# Fitting a nanobody to Toxoplasma catalase

Let's begin with the surface our nanobody covers on catalase from Toxoplasma gondii. It is built from helices and neighbouring loops, with aromatic and aliphatic side chains lying among polar ones.

Here is the target: MYNQNSIDWFPPHFFRQDFEQPGNFYRTVLSEPEREALIGNIAEHLRQARRDIQERQVKIFYKCDPEYGERVARAIGLPTAACYPAKM

And here is the starting nanobody: EVQLVESGGGLVQAGGFLRLSCELRGSSVLLNIMAWFRQAPGKEREFVAGMFFYPTYAEFVKGRFTISRDNAKSTVYLQMSSLKPEDTAIYFCARSSSPFFGYLSESDFYWGRGTQVTVSS

Computed backbone of the complex, before any changes:
Amino acid sequence: MYNQNSIDWFPPHFFRQDFEQPGNFYRTVLSEPEREALIGNIAEHLRQARRDIQERQVKIFYKCDPEYGERVARAIGLPTAACYPAKM
Amino acid sequence: EVQLVESGGGLVQAGGFLRLSCELRGSSVLLNIMAWFRQAPGKEREFVAGMFFYPTYAEFVKGRFTISRDNAKSTVYLQMSSLKPEDTAIYFCARSSSPFFGYLSESDFYWGRGTQVTVSS
């Protein structure tokens, strides 16, 4: 659950409740060069975050699309197993 | 270098409409979270609308404003209709390439200079 006391400029329920649209954006709206650039942007910022945040985020990206999550994990130096839930 | 160029503000009567534009130079609007914020005199800056995977809106918008983008022109628009005097504010375009879903703060955005919108009664 998102922290309701955080300074969040976007309504948090939209991001927590819809993985399909971000997945479709990645797969069908972006070209491959744009996907590569997006992964690079994410990695640049996420690499600096705490490990627990990194692990939580790669699981979210993986829920949007398996390739998306795995590419993010590789780009920040996490094993791709970090994307997978223990029991799915 | 990434730059934001806002335009389209002005004076309009209540019930009227305006379209704000924000050109993003040096990056793609598809690769950034693009957003509009506004600040009325004496108030804190507040979120109006955002666009990355899909459009999102502050509750006070209530369908009156529509955010859209034109990838070829590297531009994001805020189409405002049914304008009210309480919509009077400086409207800022903002962008972020932050990787964190649901964890954005004011410090994660780069801000434009703003464009004044004034709605007369």

Every structure and outcome we discuss is computed rather than measured, with designs judged at their predicted interface. Each mutant changes the best nanobody so far, our baseline. Numbering runs sequentially along each chain, without an antibody scheme.

## Mutant 1

We change Tyr57 to Thr in CDR2 and Phe100 to Trp in CDR3, and predicted binding stays about level. Position 57 has no stable contact either way. The larger ring at 100 keeps the target's Leu46 but gives up its Gln57. We keep the starting design.

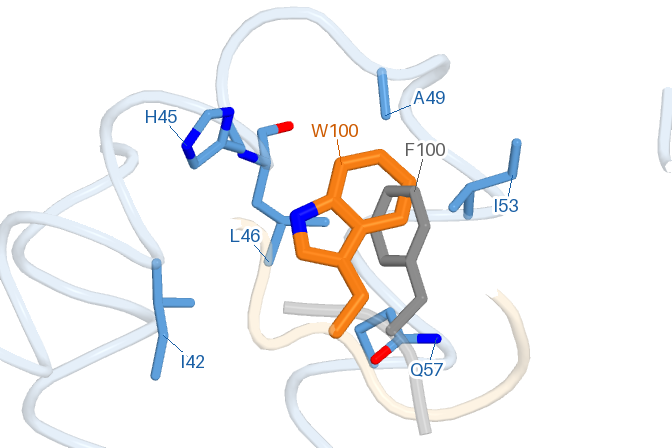
Phe100 to Trp, old side chain gray and new orange, with target Leu46 and Gln57 among the residues in blue. Only one of the repeated predictions is pictured each time, with dashes for its possible hydrogen bonds; the text counts only contacts that most of the models share.

## Mutant 2

In CDR1, Ser28 to Arg with Leu30 to Glu is expected to hurt. Before, Ser28 grazes target Glu34, while the nanobody's Leu30 rests against the target's Phe25, Val29 and Leu30. Afterwards, the nanobody cannot be placed reliably. A charge probably suits that greasy patch poorly, though either change could be responsible. We take neither.

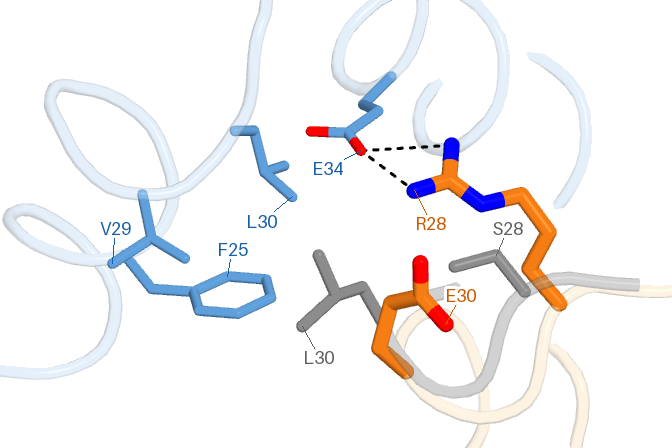
Leu30 to Glu and Ser28 to Arg, with target Phe25, Val29, Leu30 and Glu34.

## Mutant 3

With Gly50 to Ser and Phe53 to Trp, both in CDR2, the nanobody is predicted to bind better. Position 50 makes no lasting contact, and either ring at 53 lies against target Pro22 and Phe25. The broader indole may cover them more fully, but this pair cannot settle the credit. Both changes enter the baseline.

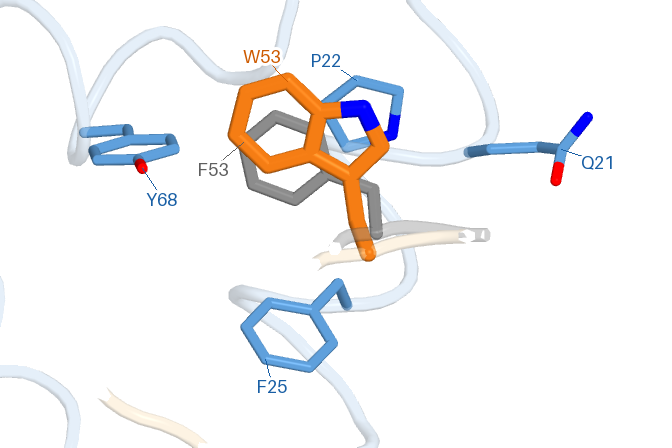
Phe53 to Trp, with target Gln21, Pro22, Phe25 and Tyr68.

## Mutant 4

Now take Tyr103 to Asp and Glu106 to Ile in CDR3, which are expected to make little difference. Position 103 trades packing against target Ile7 for a glancing touch on Phe15. Position 106 stays against target Trp9, and framework Phe47 picks up target Trp9 and Pro11. Gains and losses may cancel, and the baseline stands.

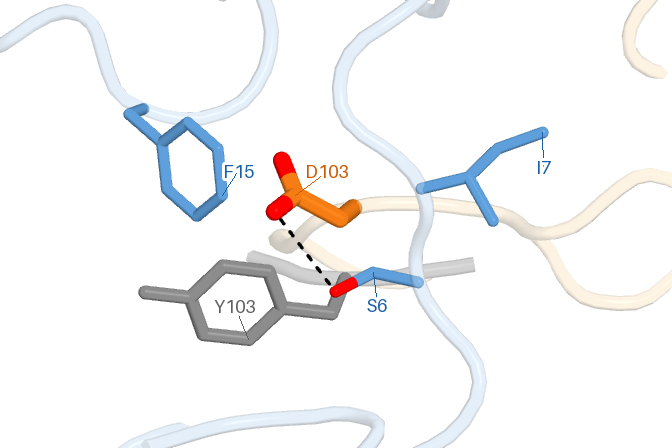
Tyr103 to Asp, with target Ser6, Ile7 and Phe15.

## Mutant 5

Combining Phe52 to Trp in CDR2 with Gly102 to Ala in CDR3 is expected to hurt. Position 52 still meets target Phe25 and Leu38, and 102 still only skims the surface. But the nanobody shifts, and its Phe101 loses target Pro22, Cys64 and a backbone hydrogen bond to Gln57. Added bulk at either site may disturb the fit, so both changes are left behind.

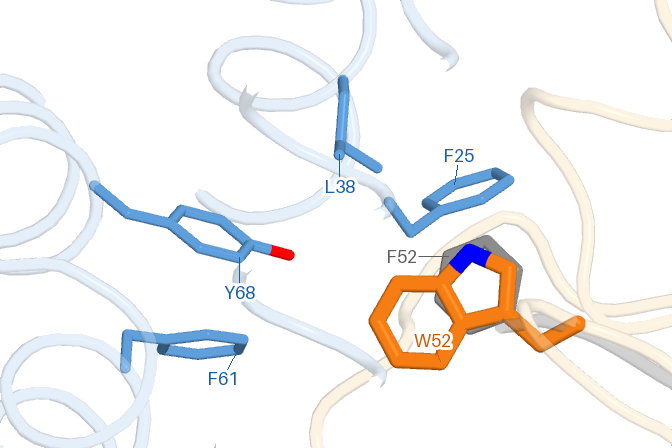
Phe52 to Trp, with target Phe25, Leu38, Phe61 and Tyr68.

## Mutant 6

Ser98 to Lys and Phe109 to Tyr, in CDR3, leave predicted binding much the same. Lysine keeps serine's packing against target His45 but loses the hydrogen bond. Position 109 leaves target Trp9, while nanobody Leu31 and Phe52 lose target Ala37 and Leu38, respectively. The contacts don't explain why this costs so little. The baseline is unchanged.

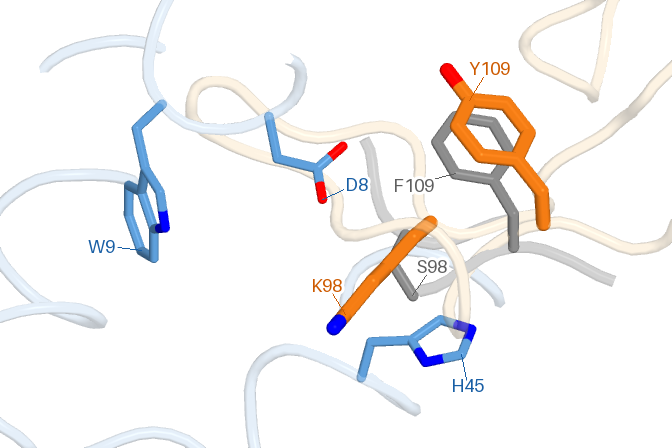
Ser98 to Lys and Phe109 to Tyr, with target Asp8, Trp9 and His45.

## Mutant 7

A single CDR2 change, Pro55 to Thr, is expected to help. Proline has no steady partner, whereas threonine's backbone hydrogen-bonds to target Arg16. Next door, nanobody Tyr54 now packs against target Arg16 and Asp18 and bonds to the latter's backbone. Removing proline's ring frees the main chain, which plausibly lets the loop settle closer. We carry Thr55 forward.

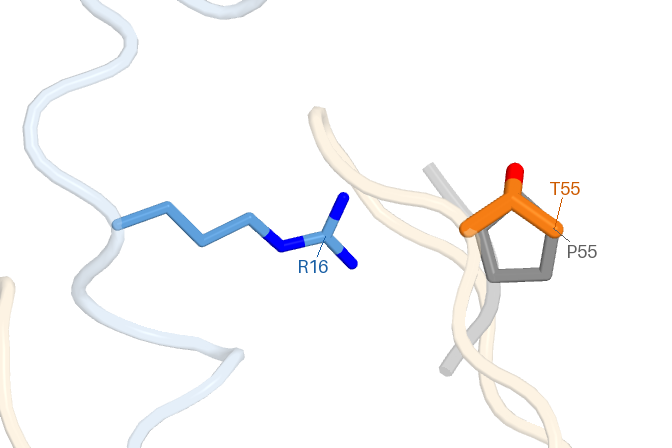
Pro55 to Thr, with target Arg16.

## Mutant 8

Reverting Ser50 to Gly and Trp53 to Phe in CDR2 gives a mutant predicted to bind worse. In the current baseline, Ser50 touches target Phe10 and Trp53 reaches target Phe61. Both contacts disappear, along with the bond from Thr55 to target Arg16. We retain Ser50 and Trp53.

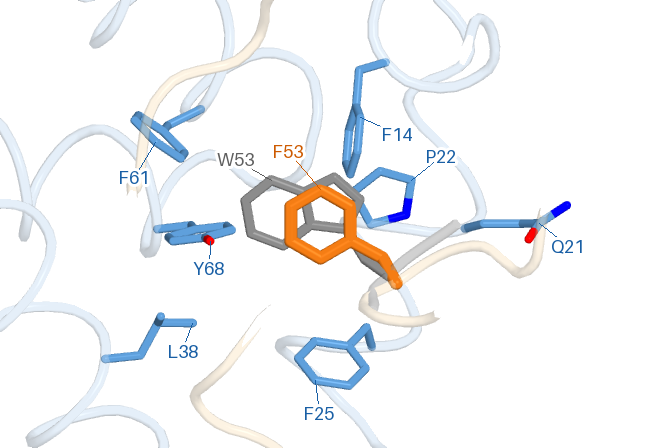
Trp53 to Phe, with target Pro22, Phe25 and Phe61.

## Mutant 9

What about Trp53 to Phe alone? It too is expected to hurt. The smaller ring keeps target Pro22 and Phe25 but loses Phe61, and Thr55 again loses its bond to target Arg16. This isolates the contribution of tryptophan, whose longer reach apparently helps seat CDR2. Trp53 stays.

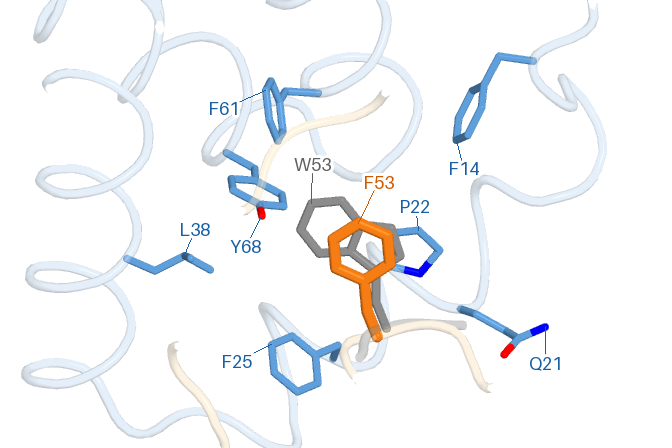
Trp53 to Phe, among target Phe14, Pro22, Phe25, Leu38 and Phe61.

## Mutant 10

Here Leu30 to Gly in CDR1 joins Phe101 to Asn, Gly102 to Leu and Asp108 to Tyr in CDR3. The mutant is predicted to bind far worse, and has no dependable placement. In the baseline, nanobody Leu30 covers its hydrophobic patch and Phe101 meets target Pro22, Ile60, Phe61 and Cys64; the other two offer little or no contact. Stripping two nonpolar anchors is a likely cause, though crowding at 102 could contribute. We discard the set.

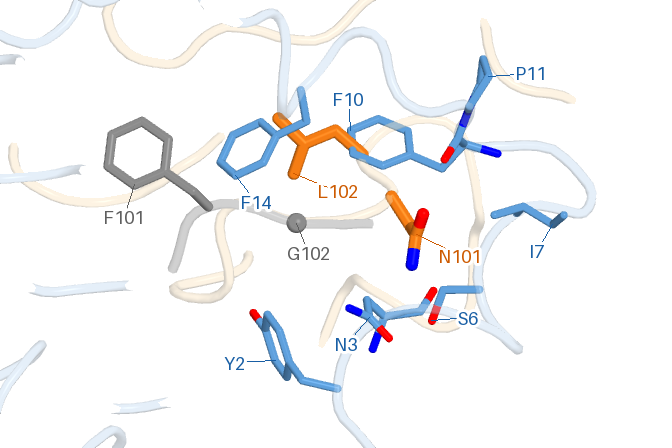
Phe101 to Asn and Gly102 to Leu, laid onto the earlier design's pose, with target Ile7, Phe10, Pro11 and Phe14.

## Mutant 11

Next come Ser28 to Pro and Leu30 to Gln in CDR1, with Pro99 to Leu and Phe101 to His in CDR3. Together they are expected to hurt badly. No trustworthy arrangement emerges, so we cannot follow old contacts such as Pro99's with target Ile42. Again positions 30 and 101 lose hydrophobic character, a suggestive pattern, although neither is isolated. The baseline holds.

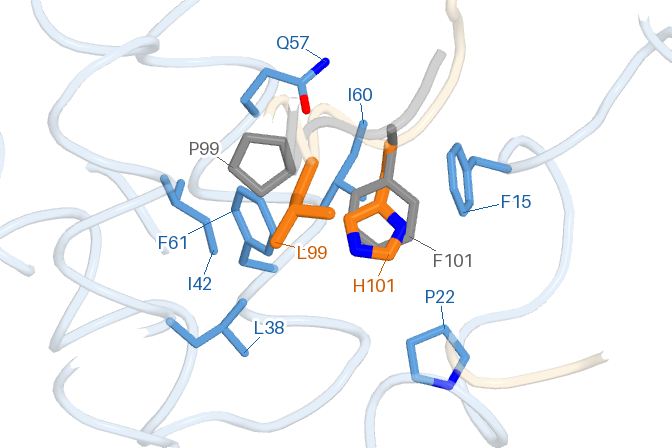
Phe101 to His and Pro99 to Leu, with target Pro22, Ile42, Ile60 and Phe61.

## Mutant 12

With Thr56 to Asn in CDR2 and Ser105 to Asn in CDR3, the nanobody is predicted to bind about equally well. Asn56, polar like threonine, preserves the packing against target His13 and the hydrogen bond to Arg16. Position 105 now brushes target Ile7, and nanobody Pro99 gains target Leu38, without evident benefit. Neither change is kept.

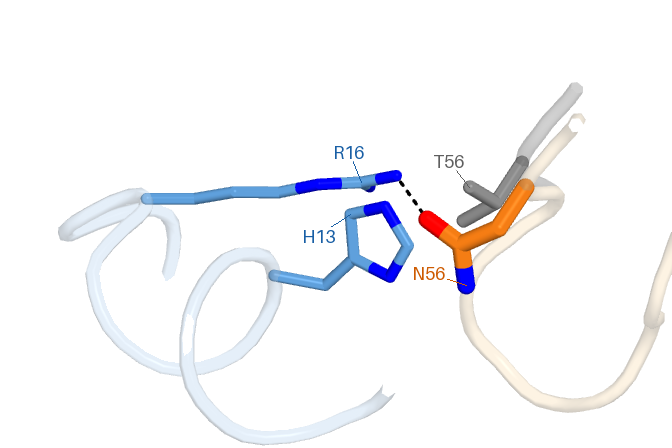
Thr56 to Asn, with target His13 and Arg16.

## Mutant 13

On its own, Gly102 to Phe in CDR3 is expected to hurt. Glycine only skims target Phe14 and Phe15, whereas the ring finds target Ile53 and Gln57. However, the nanobody moves: its Phe101 loses target Pro22 and Ile60, and Thr55 loses its bond to target Arg16. The loop seems to need glycine's smallness or flexibility, consistent with the alanine and leucine mutants. Gly102 remains.

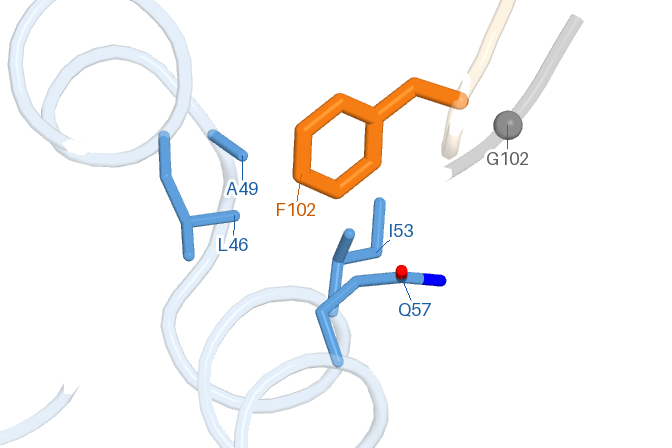
Gly102 to Phe, the old nanobody laid onto the new pose, with target Leu46, Ala49, Ile53 and Gln57.

## Mutant 14

Changing Ser97 to Thr and Ser98 to Arg in CDR3 yields a nanobody predicted to bind better. In this baseline, the serines scarcely engage the target. Now Thr97 hydrogen-bonds to target His45 through backbone and side chain, and Arg98 lies against that histidine. The pose adjusts: nanobody Pro99, Phe100 and Leu104 gain target Leu38, Phe61 and Trp9, respectively, while framework Phe37 leaves Trp9. A closer fit around His45 may explain the gain, and we adopt the pair.

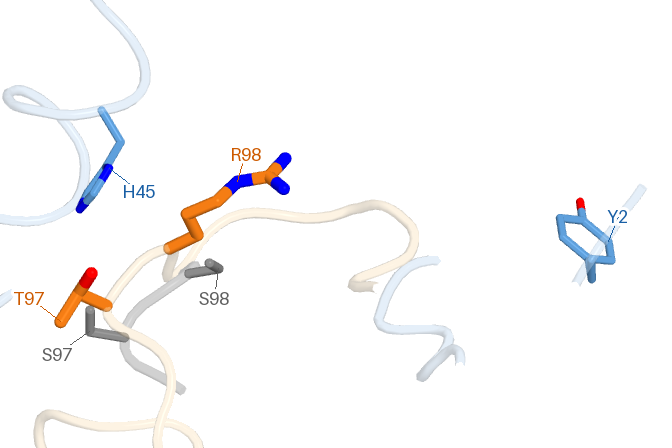
Ser97 to Thr and Ser98 to Arg, with target Tyr2 and His45.

## Mutant 15

Phe100 to Tyr in CDR3 is expected to be roughly neutral. Both rings contact target His45, Leu46, Gln57 and Phe61, and the added hydroxyl finds no hydrogen bond with the target. We stay with phenylalanine.

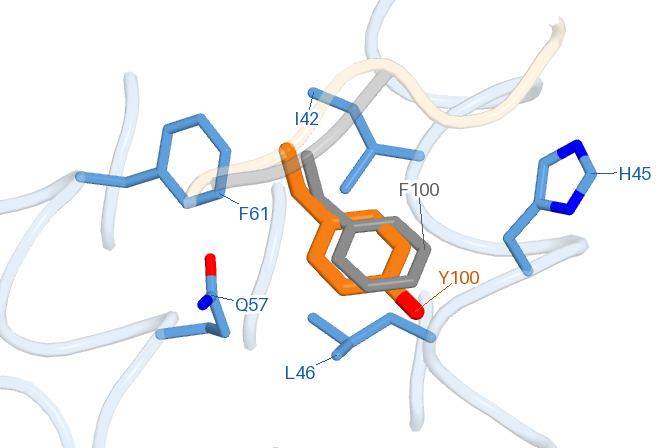
Phe100 to Tyr, with target His45, Leu46, Gln57 and Phe61.

## Mutant 16

Consider Tyr54 to Phe in CDR2, with Pro99 to Gln, Tyr103 to Leu and Glu106 to Tyr in CDR3. The combination is expected to help. Lacking the hydroxyl, Phe54 gives up the bond to target Asp18 and exchanges target Trp9 for Phe14, keeping Gln21 and Pro22. Gln99 keeps target Leu38, loses Ile42 and offers its amide to Asn41. That target asparagine also gains a backbone hydrogen bond from nanobody Leu31 and packing from Thr97.

Leu103 retains target Asp8 but releases Tyr2 and Ile7, while position 106 swaps a hydrogen bond to target Asn5 for packing against Tyr2. The network around Asn41 may matter, but no single change can claim the credit. All four are kept.

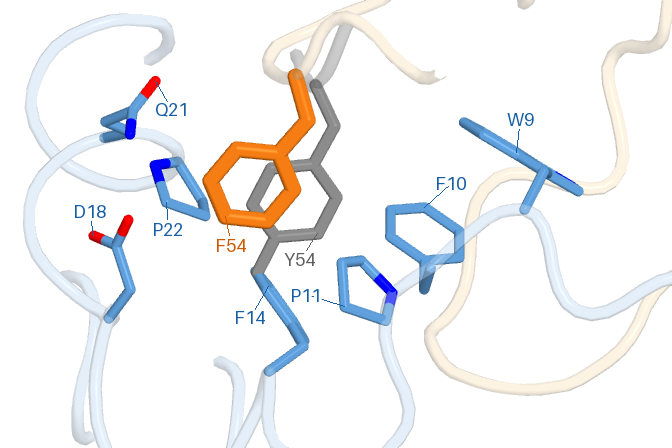
Tyr54 to Phe, with target Trp9, Phe14, Asp18, Gln21 and Pro22.

## What the predictions favor

Mutant 16 is our best design, predicted to bind far better than the start, with a confidently modelled interface. It carries Ser50, Trp53, Phe54, Thr55, Thr97, Arg98, Gln99, Leu103 and Tyr106.

Its sequence is: EVQLVESGGGLVQAGGFLRLSCELRGSSVLLNIMAWFRQAPGKEREFVASMFWFTTYAEFVKGRFTISRDNAKSTVYLQMSSLKPEDTAIYFCARSTRQFFGLLSYSDFYWGRGTQVTVSS

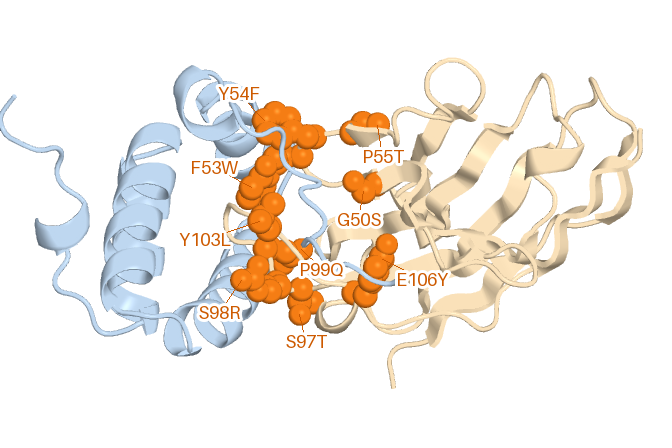
The whole final complex, target pale blue and nanobody pale orange, with side chains that differ from the start as orange spheres.

So what does this target want? The predictions favor hydrophobic coverage from all three loops. In CDR1, leucines at 30 and 31 cover the target around Phe25, Val29 and Leu38. CDR2 supplies aromatics at 52 to 54, with tryptophan preferred at 53, where it reaches target Phe61. In CDR3, Phe101 sits against target Pro22, Ile60, Phe61 and Cys64, while position 100 accepts phenylalanine or tyrosine.

They also favor polar partners for target Asn41 and His45, supplied by Thr97, Arg98 and Gln99, although these arrive in combinations. Threonine is preferred to proline at 55, even though its bond to target Arg16 is not among the final contacts.

Finally, the predictions argue against replacing Gly102 with something larger. With less certainty about individual blame, they also advise against enlarging Phe52 or giving up the nonpolar side chains at nanobody positions 30 and 101.